Interviewer: What is the target, and where is the site?

Designer: It is a CsbD-like domain-containing protein from unclassified Acidobacteriota. An antibody Fv is modelled against its helices and adjoining loops. All structures are computed, and binding changes reflect a prediction model's assessment of each interface, not measurements.

Interviewer: The target sequence is MNNDILKGKWNQIKGDVRGWWSNLTDDDIQRIQGDQEKFIGVLQERYGYGREKAEQELTEFLNTPENQRHRRRAS

The starting antibody is VH: QVQLQESGPGLVQPSQSLSITCTVSGFSLTNYWVHWVRQSPGKGLEWLGVITRGGGTGYNAAFISRLSISKDNSKSQVFFKMNSLQTNDTAIYFCVRLPQAYDYNSYWGQGTLVTVSA VL: DVLMTQTPLSLPVSLGDQASISCRSSQTIDLKFFFVQFEWYLQKPGQSPKLLIYKVSNRFSGVPDRFSGSGSGTDFTLKISRVEAADLGVYYCFQSLFHEFTFGGGTKLEIK

Predicted starting complex, target first:
């Protein structure tokens, strides 16, 4: 009912986050906890993205199938 | 102006493969996703798949075993290939730029009719 | 898989009537997520679909204010306050939830 879809998938995807955004630390990834706004904040902090860019990059990541994520990195 | 244009074979025999090329203009494939949608009298609009600006692909689960999408950014072309066509795959096939955050324009190709018959 | 159930399948009206089209999703659609979308499209005879409404309730540029979208959770509605001949055609709801993209089955708005 009130299950947050991103939080529900977080354990499945967080390992791919490190490979996709190599500038994120383990601490950065842990504090996201599947929270959309924290994810945006971490991307802005480590990559210098504006809000629009961070949303676009996160959307790209979330819409890349798991079997394809390890071949790709954000710049 | 933004345009998408499909080029496909028209007629395909059962069990054969379908290849459609979408040529885009007015935008870069490195900045926008391209979706594939088909339309048939029995099912209306059916989403088939997408290729993202970074080249990732997503597919409708009903088609994932026989559909592949790829692109060539430098040629502004998106490629659709579907295997093992049957008569119920007869439809109009579209390549589409759908709304996304910060750009809610929707652009559809004119569509290409693909008829699957012996 | 997210299923989109659209009702009615056919909606005969007289010009000037109010029309109401329903779309129900099998999963909650929550717009707090920027990667979640819900849209309404109109396809007039012989044309490609055109966007009417994005993010449930926002009219796309050039769409008359007699069109309004509403809803939350799993239940969504498109209303047309006074149907004109130009409004006839097939209406589709569309959702993007994560990377699952789904059209509803369509509603044909036609003159009775």
């Amino acid at each position: 009912m009130n299950n947050d879809i991103l939080k529900g998938k977080w354990n499945q995807i967080k390992g791919d986050v490190r490979g996709w955004w190599s500038n994120l630390t383990d601490d950065d990834i842990q504090r996201i906890q599947g929270d959309q706004e924290k994810f945006i904040g971490v991307l802005q902090e480590r990559y210098g993205y504006g809000r629009e860019k961070a949303e676009q990059e996160l959307t790209e990541f979330l819409n890349t199938p798991e079997n394809q994520r390890h071949r790709r990195r954000a710049s | 102006q933004v345009q998408l244009q499909e080029s496909g074979p028209g007629l395909v025999q059962p069990s054969q493969s379908l290849s459609i090329t979408c040529t885009v203009s007015g935008f870069s494939l490195t900045n926008y996703w391209v979706h594939w949608v088909r339309q048939s009298p029995g099912k209306g609009l059916e989403w088939l798949g997408v290729i993202t600006r970074g080249g990732g692909t997503g597919y409708n689960a009903a088609f994932i075993s026989r559909l592949s999408i790829s692109k060539d950014n430098s040629k502004s072309q998106v490629f659709f290939k579907m295997n093992s066509l049957q008569t119920n795959d007869t439809a109009i096939y579209f390549c589409v730029r759908l709304p996304q955050a910060y750009d809610y324009n929707s652009y559809w190709g004119q569509g290409t009719l693909v008829t699957v018959s012996a | 898989d997210v299923l989109m159930t659209q009702t009615p399948l056919s909606l005969p009206v007289s010009l000037g009537d109010q029309a109401s089209i329903s779309c129900r999703s099998s999963q909650t659609i929550d717009l707090k997520f920027f990667f979640v979308q819900f849209e309404w499209y109109l396809q007039k005879p012989g044309q490609s679909p055109k966007l009417l409404i994005y993010k449930v309730s926002n009219r796309f540029s050039g769409v008359p204010d007699r069109f309004s979208g509403s809803g939350s959770g799993t239940d969504f509605t498109l209303k047309i306050s006074r149907v004109e001949a130009a409004d006839l055609g097939v209406y589709y709801c569309f959702q993007s939830l994560f990377h699952e993209f789904t059209f509803g089955g369509g509603t044909k708005l036609e003159i009775k």

Numbering is sequential along each chain, and residues without a chain label are the target's. What about heavy-chain glycine 56 to histidine and glycine 58 to serine?

Designer: The first glycine grazes Gln68 and Arg72; the second has no steady contact. The mutant is predicted to bind more tightly and becomes the baseline. Histidine lies against Trp20, Thr64 and Arg72 and hydrogen-bonds to Arg71's backbone, while serine meets Pro65. These additions probably outweigh hydrogen bonds lost elsewhere.

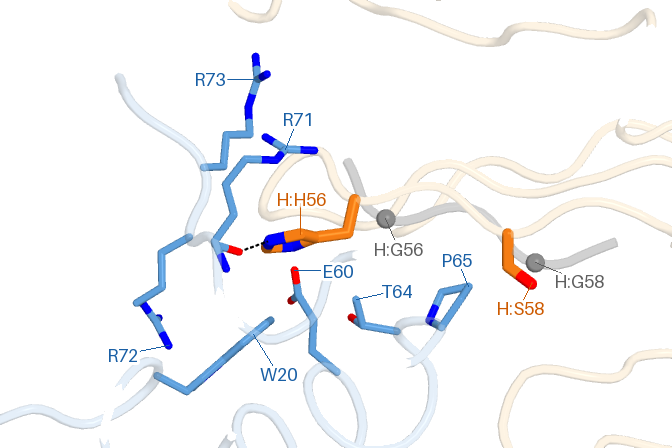
Heavy-chain glycine 56 to histidine and glycine 58 to serine near Trp20, Pro65 and Arg72, with old side chains gray, new ones orange and target residues blue. Here and below, any dashes link polar atoms that lie close in one sampled model; the description keeps to bonds found in a majority of the models.

Interviewer: And heavy-chain arginine 53 to lysine with light-chain histidine 99 to asparagine?

Designer: Arginine forms salt bridges with Glu57 and Glu60, near the like-charged Lys53; histidine touches Asn63 and Pro65. Predicted affinity is higher, so both mutations stay. The replacements make much the same contacts, and heavy-chain Thr57 regains a hydrogen bond to Gln68, which may help.

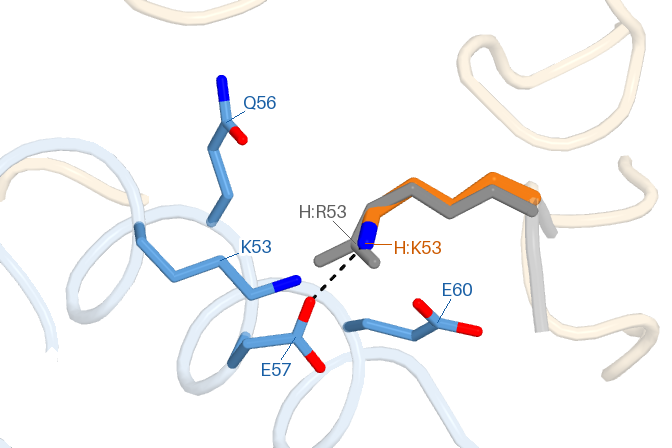
Heavy-chain arginine 53 to lysine near Lys53, Glu57 and Glu60.

Interviewer: Heavy-chain tyrosine 102 to glycine with light-chain phenylalanine 35 to tryptophan?

Designer: Tyrosine touches Glu52 and hydrogen-bonds to Glu55; phenylalanine contacts Ile5, Thr59 and Leu62. This mutant scores above the baseline and replaces it. Tryptophan fits against Leu6, Gln36 and Leu62 and hydrogen-bonds to Asn3's backbone, as phenylalanine's ring cannot. Glycine hardly reaches Glu52, but the heavy chain gains contacts with Gln56, perhaps by settling closer. Either mutation could be responsible.

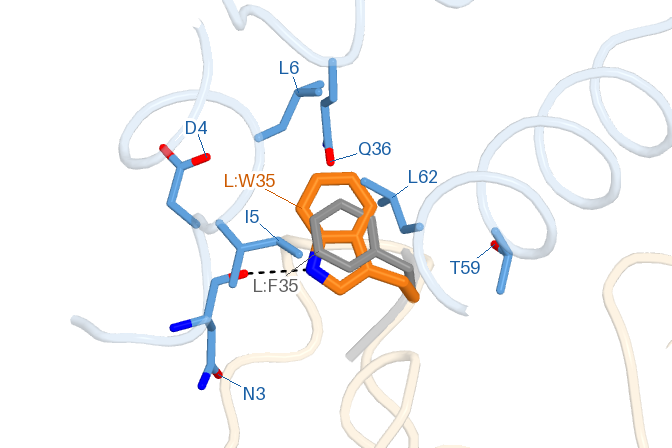
Light-chain phenylalanine 35 to tryptophan near Asn3, Leu6 and Leu62.

Interviewer: Heavy-chain serine 58 to tyrosine with light-chain phenylalanine 33 to glutamate?

Designer: Serine now grazes Asn63; phenylalanine rests on Asn3 and Asp4. Predicted affinity is far lower, so neither mutation stays. Tyrosine contacts Asn63 through Pro65 and glutamate meets Asn2 and Asn3, but backbone hydrogen bonds disappear elsewhere. A negative charge near Asp4 may also hurt.

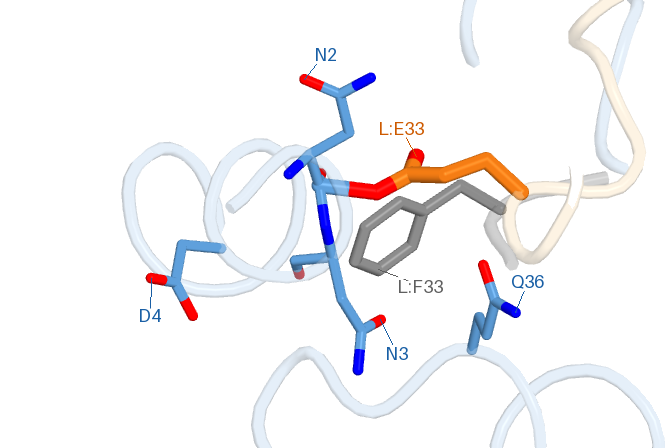
Light-chain phenylalanine 33 to glutamate near Asn3 and Asp4.

Interviewer: What about light-chain leucine 97 and phenylalanine 98, both to tyrosine?

Designer: Leucine skims Asn3, and phenylalanine touches Ile5. The mutant scores about level with the baseline, which stands. The first tyrosine scarcely reaches Asn2; the second adds Lys9 and Leu62 without evident benefit.

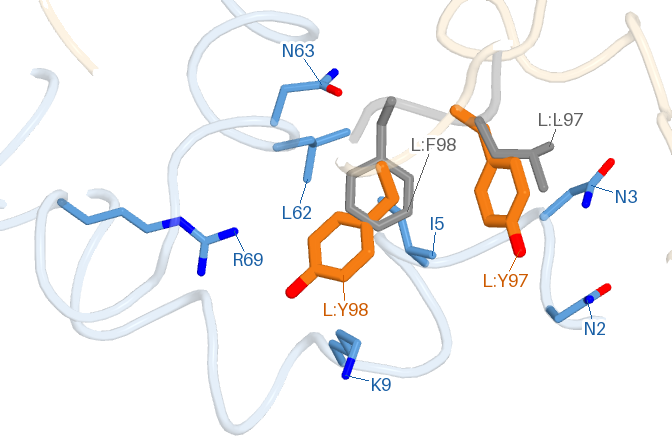
Light-chain leucine 97 and phenylalanine 98 to tyrosine near Ile5, Lys9 and Leu62.

Interviewer: Heavy-chain serine 58 to asparagine with light-chain tryptophan 35 to tyrosine?

Designer: Serine grazes Asn63; tryptophan contacts Asn3, Leu6, Gln36 and Leu62. Predicted binding is essentially unchanged, and the baseline stays. Asparagine hydrogen-bonds to Asn63's backbone. Tyrosine bonds to the Asn3 and Ile5 backbones and covers both leucines, suggesting that another hydrogen-bonding aromatic can serve.

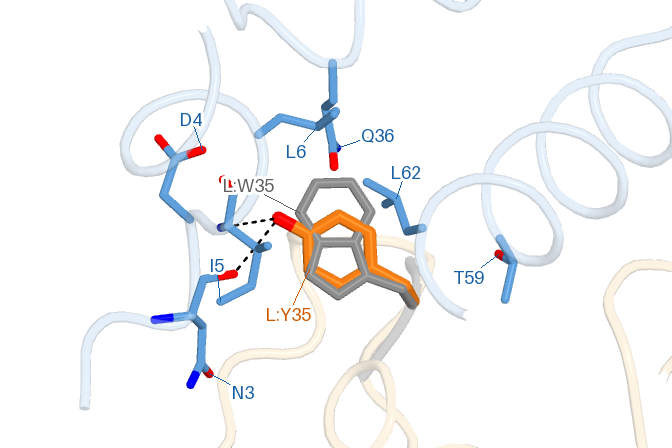
Light-chain tryptophan 35 to tyrosine near Asn3, Ile5 and Leu62.

Interviewer: Heavy-chain threonine 52 to leucine with light-chain leucine 97 to serine?

Designer: Threonine hydrogen-bonds to Glu60; leucine skims Asn3. Predicted affinity is similar, so neither is kept. Serine grazes Asn63, while the new leucine lies against Glu60, Asn63 and Thr64. Other heavy-chain residues gain hydrogen bonds to Glu60, possibly compensating.

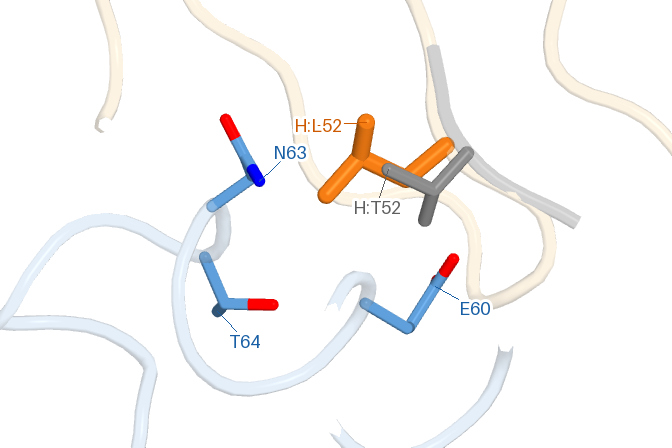
Heavy-chain threonine 52 to leucine near Glu60, Asn63 and Thr64.

Interviewer: And heavy-chain threonine 52 to arginine with glycine 102 to tyrosine?

Designer: Threonine bonds to Glu60; glycine hardly reaches Glu52. The pair is predicted to impair binding and is dropped. Arginine bonds to Asn63's backbone and tyrosine recovers Glu55, but lost Gln56 contacts may matter more.

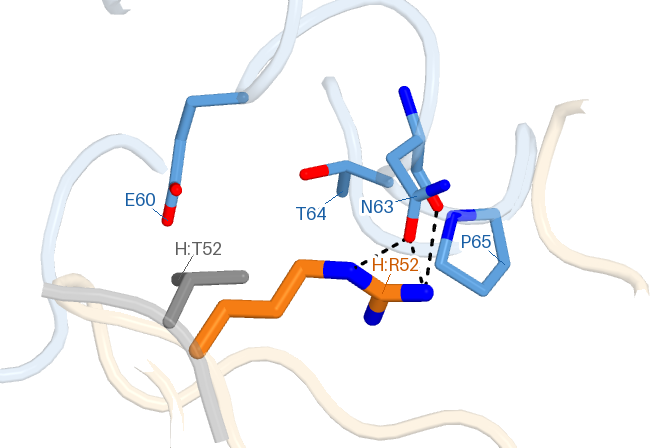
Heavy-chain threonine 52 to arginine near Glu60 and Asn63.

Interviewer: Heavy-chain tryptophan 33 to histidine with light-chain phenylalanine 98 to valine?

Designer: Tryptophan spans Thr59, Glu60 and Asn63; phenylalanine touches Ile5. This scores below the baseline, which remains. Valine adds Leu62 and Asn63, but histidine keeps only Glu60, so its smaller ring may cover too little helix.

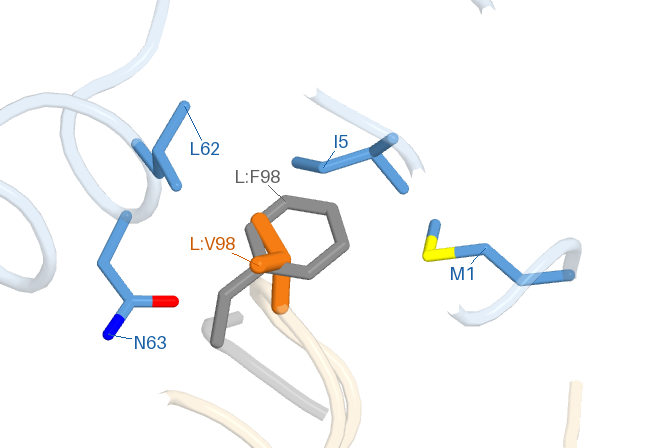
Light-chain phenylalanine 98 to valine near Ile5, Leu62 and Asn63.

Interviewer: Heavy-chain glutamine 100 to phenylalanine with light-chain phenylalanine 98 to asparagine?

Designer: The originals touch Gln56 and Ile5, respectively. The mutant is predicted to bind more weakly and is set aside. Both contacts persist, but polar asparagine may suit Ile5 poorly, and heavy-chain Lys53 trades its Gln56 hydrogen bond for a Glu60 salt bridge.

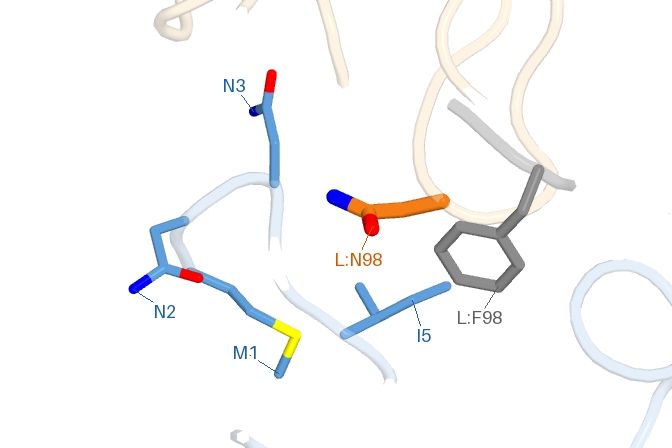
Light-chain phenylalanine 98 to asparagine near Ile5, with the old binder overlaid on the new pose.

Interviewer: Heavy-chain glycine 102 to serine with light-chain leucine 97 to valine?

Designer: The originals only brush Glu52 and Asn3, respectively. Predicted affinity is much lower, so the baseline holds. Serine hydrogen-bonds to Glu52, and valine stays peripheral. Rearranged Gln56 contacts and a lost Trp20 contact may contribute, but hardly explain so large a drop.

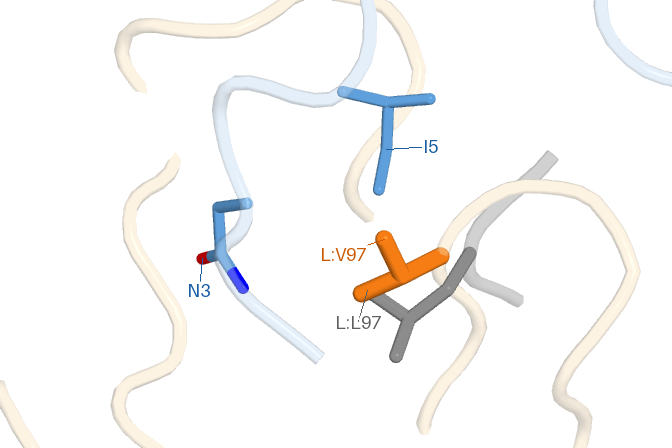
Light-chain leucine 97 to valine near Asn3 and Ile5.

Interviewer: What about light-chain isoleucine 29 to asparagine and phenylalanine 33 to methionine?

Designer: Isoleucine grazes Asn3; phenylalanine rests on Asn3 and Asp4. The mutant scores far below the baseline and is discarded. Asparagine makes no lasting contact, methionine shifts to Ile5, and light-chain Thr28 loses its Asn3 hydrogen bond, suggesting a disturbed loop.

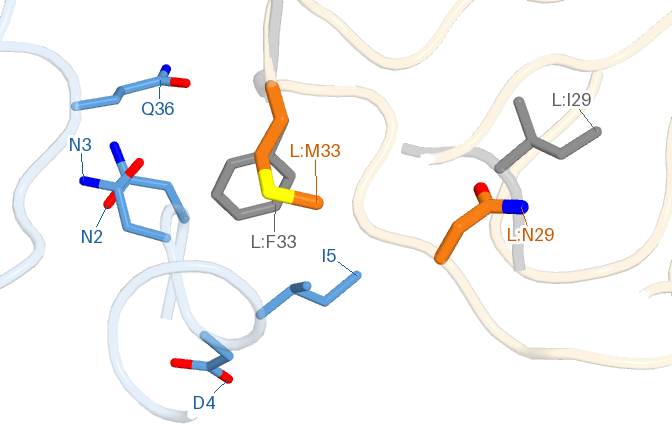
Light-chain isoleucine 29 to asparagine and phenylalanine 33 to methionine near Asn3, Asp4 and Ile5.

Interviewer: Heavy-chain alanine 101 to leucine with light-chain phenylalanine 34 to asparagine?

Designer: Alanine touches Glu52, and its backbone bonds to Gln56; phenylalanine sits among Gln36, Ile40, Glu55 and Leu58. Binding is predicted to be far weaker, so neither stays. The mutant cannot be placed reliably; crowding and lost hydrophobic packing are only guesses.

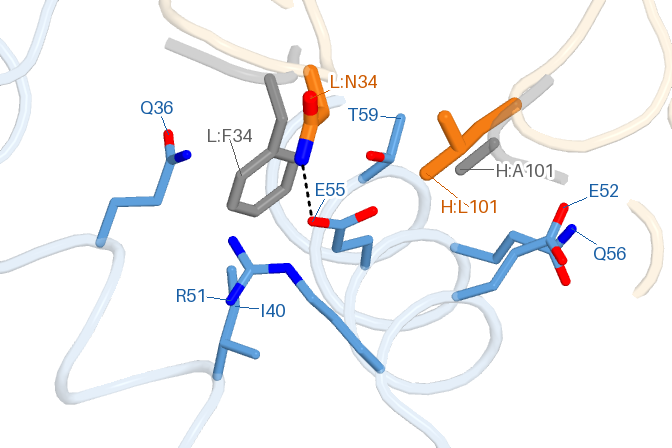
Heavy-chain alanine 101 to leucine and light-chain phenylalanine 34 to asparagine near Ile40, Glu52 and Gln56.

Interviewer: Light-chain leucine 97 to serine and phenylalanine 101 to glutamine?

Designer: The originals skim Asn3 and Asn63, respectively. Predicted affinity is lower, and the baseline stays. Neither replacement engages much, yet heavy-chain His56 loses Trp20 and Arg72, hinting at an indirect effect on loop support.

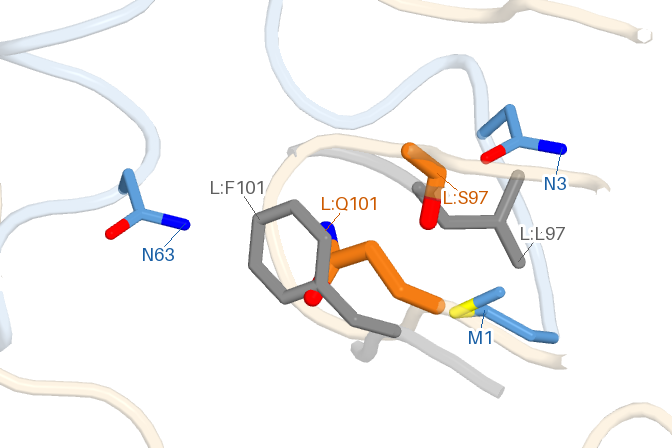
Light-chain leucine 97 to serine and phenylalanine 101 to glutamine near Asn3 and Asn63.

Interviewer: Light-chain glutamine 27 to leucine and tryptophan 35 to lysine?

Designer: Glutamine has no stable contact; tryptophan contacts Asn3, Leu6, Gln36 and Leu62. The pair is predicted to impair binding severely and is dropped. Its pose is uncertain, though burying a charge among leucines would plausibly be costly.

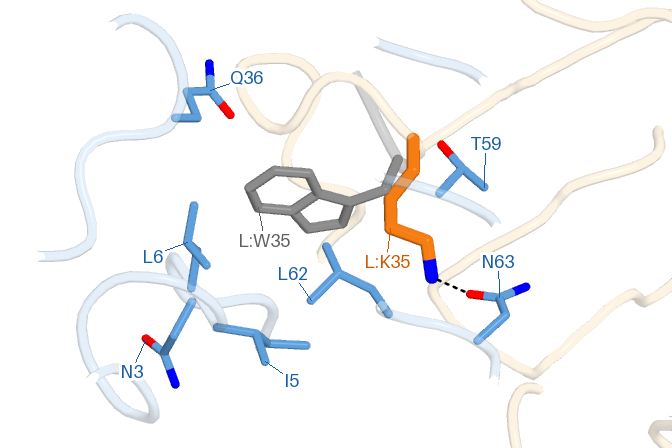
Light-chain tryptophan 35 to lysine near Leu6 and Leu62.

Interviewer: Which design comes out best?

Designer: The third mutant, confidently modelled and predicted to bind far more tightly than the start. It carries heavy-chain Lys53, His56, Ser58 and Gly102, and light-chain Trp35 and Asn99: VH: QVQLQESGPGLVQPSQSLSITCTVSGFSLTNYWVHWVRQSPGKGLEWLGVITKGGHTSYNAAFISRLSISKDNSKSQVFFKMNSLQTNDTAIYFCVRLPQAGDYNSYWGQGTLVTVSA VL: DVLMTQTPLSLPVSLGDQASISCRSSQTIDLKFFWVQFEWYLQKPGQSPKLLIYKVSNRFSGVPDRFSGSGSGTDFTLKISRVEAADLGVYYCFQSLFNEFTFGGGTKLEIK

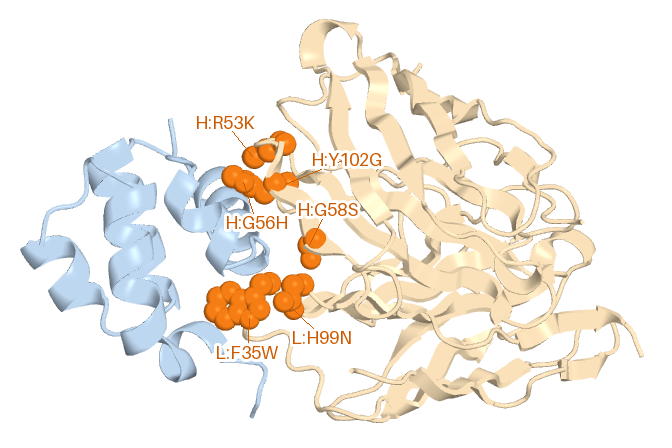
The final complex, with the target pale blue, the binder pale orange and mutated side chains as orange spheres.

Interviewer: What does this target want from a binder?

Designer: Mutations come in pairs, so individual roles are inferred. The predictions favor light-chain aromatics: position 33 against Asn3 and Asp4, 34 against Ile40 and Leu58, and a hydrogen-bonding ring at 35 beside Leu6 and Leu62. On the heavy chain, they favor a broad ring at 33, lysine at 53 facing Glu57, histidine at 56 against Trp20, and small residues at 101 and 102, particularly glycine at 102, with Gln56 contacts preserved. They disfavor replacing those light-chain rings with charged or small polar residues, and gaining local hydrogen bonds at the expense of the Gln56 contacts.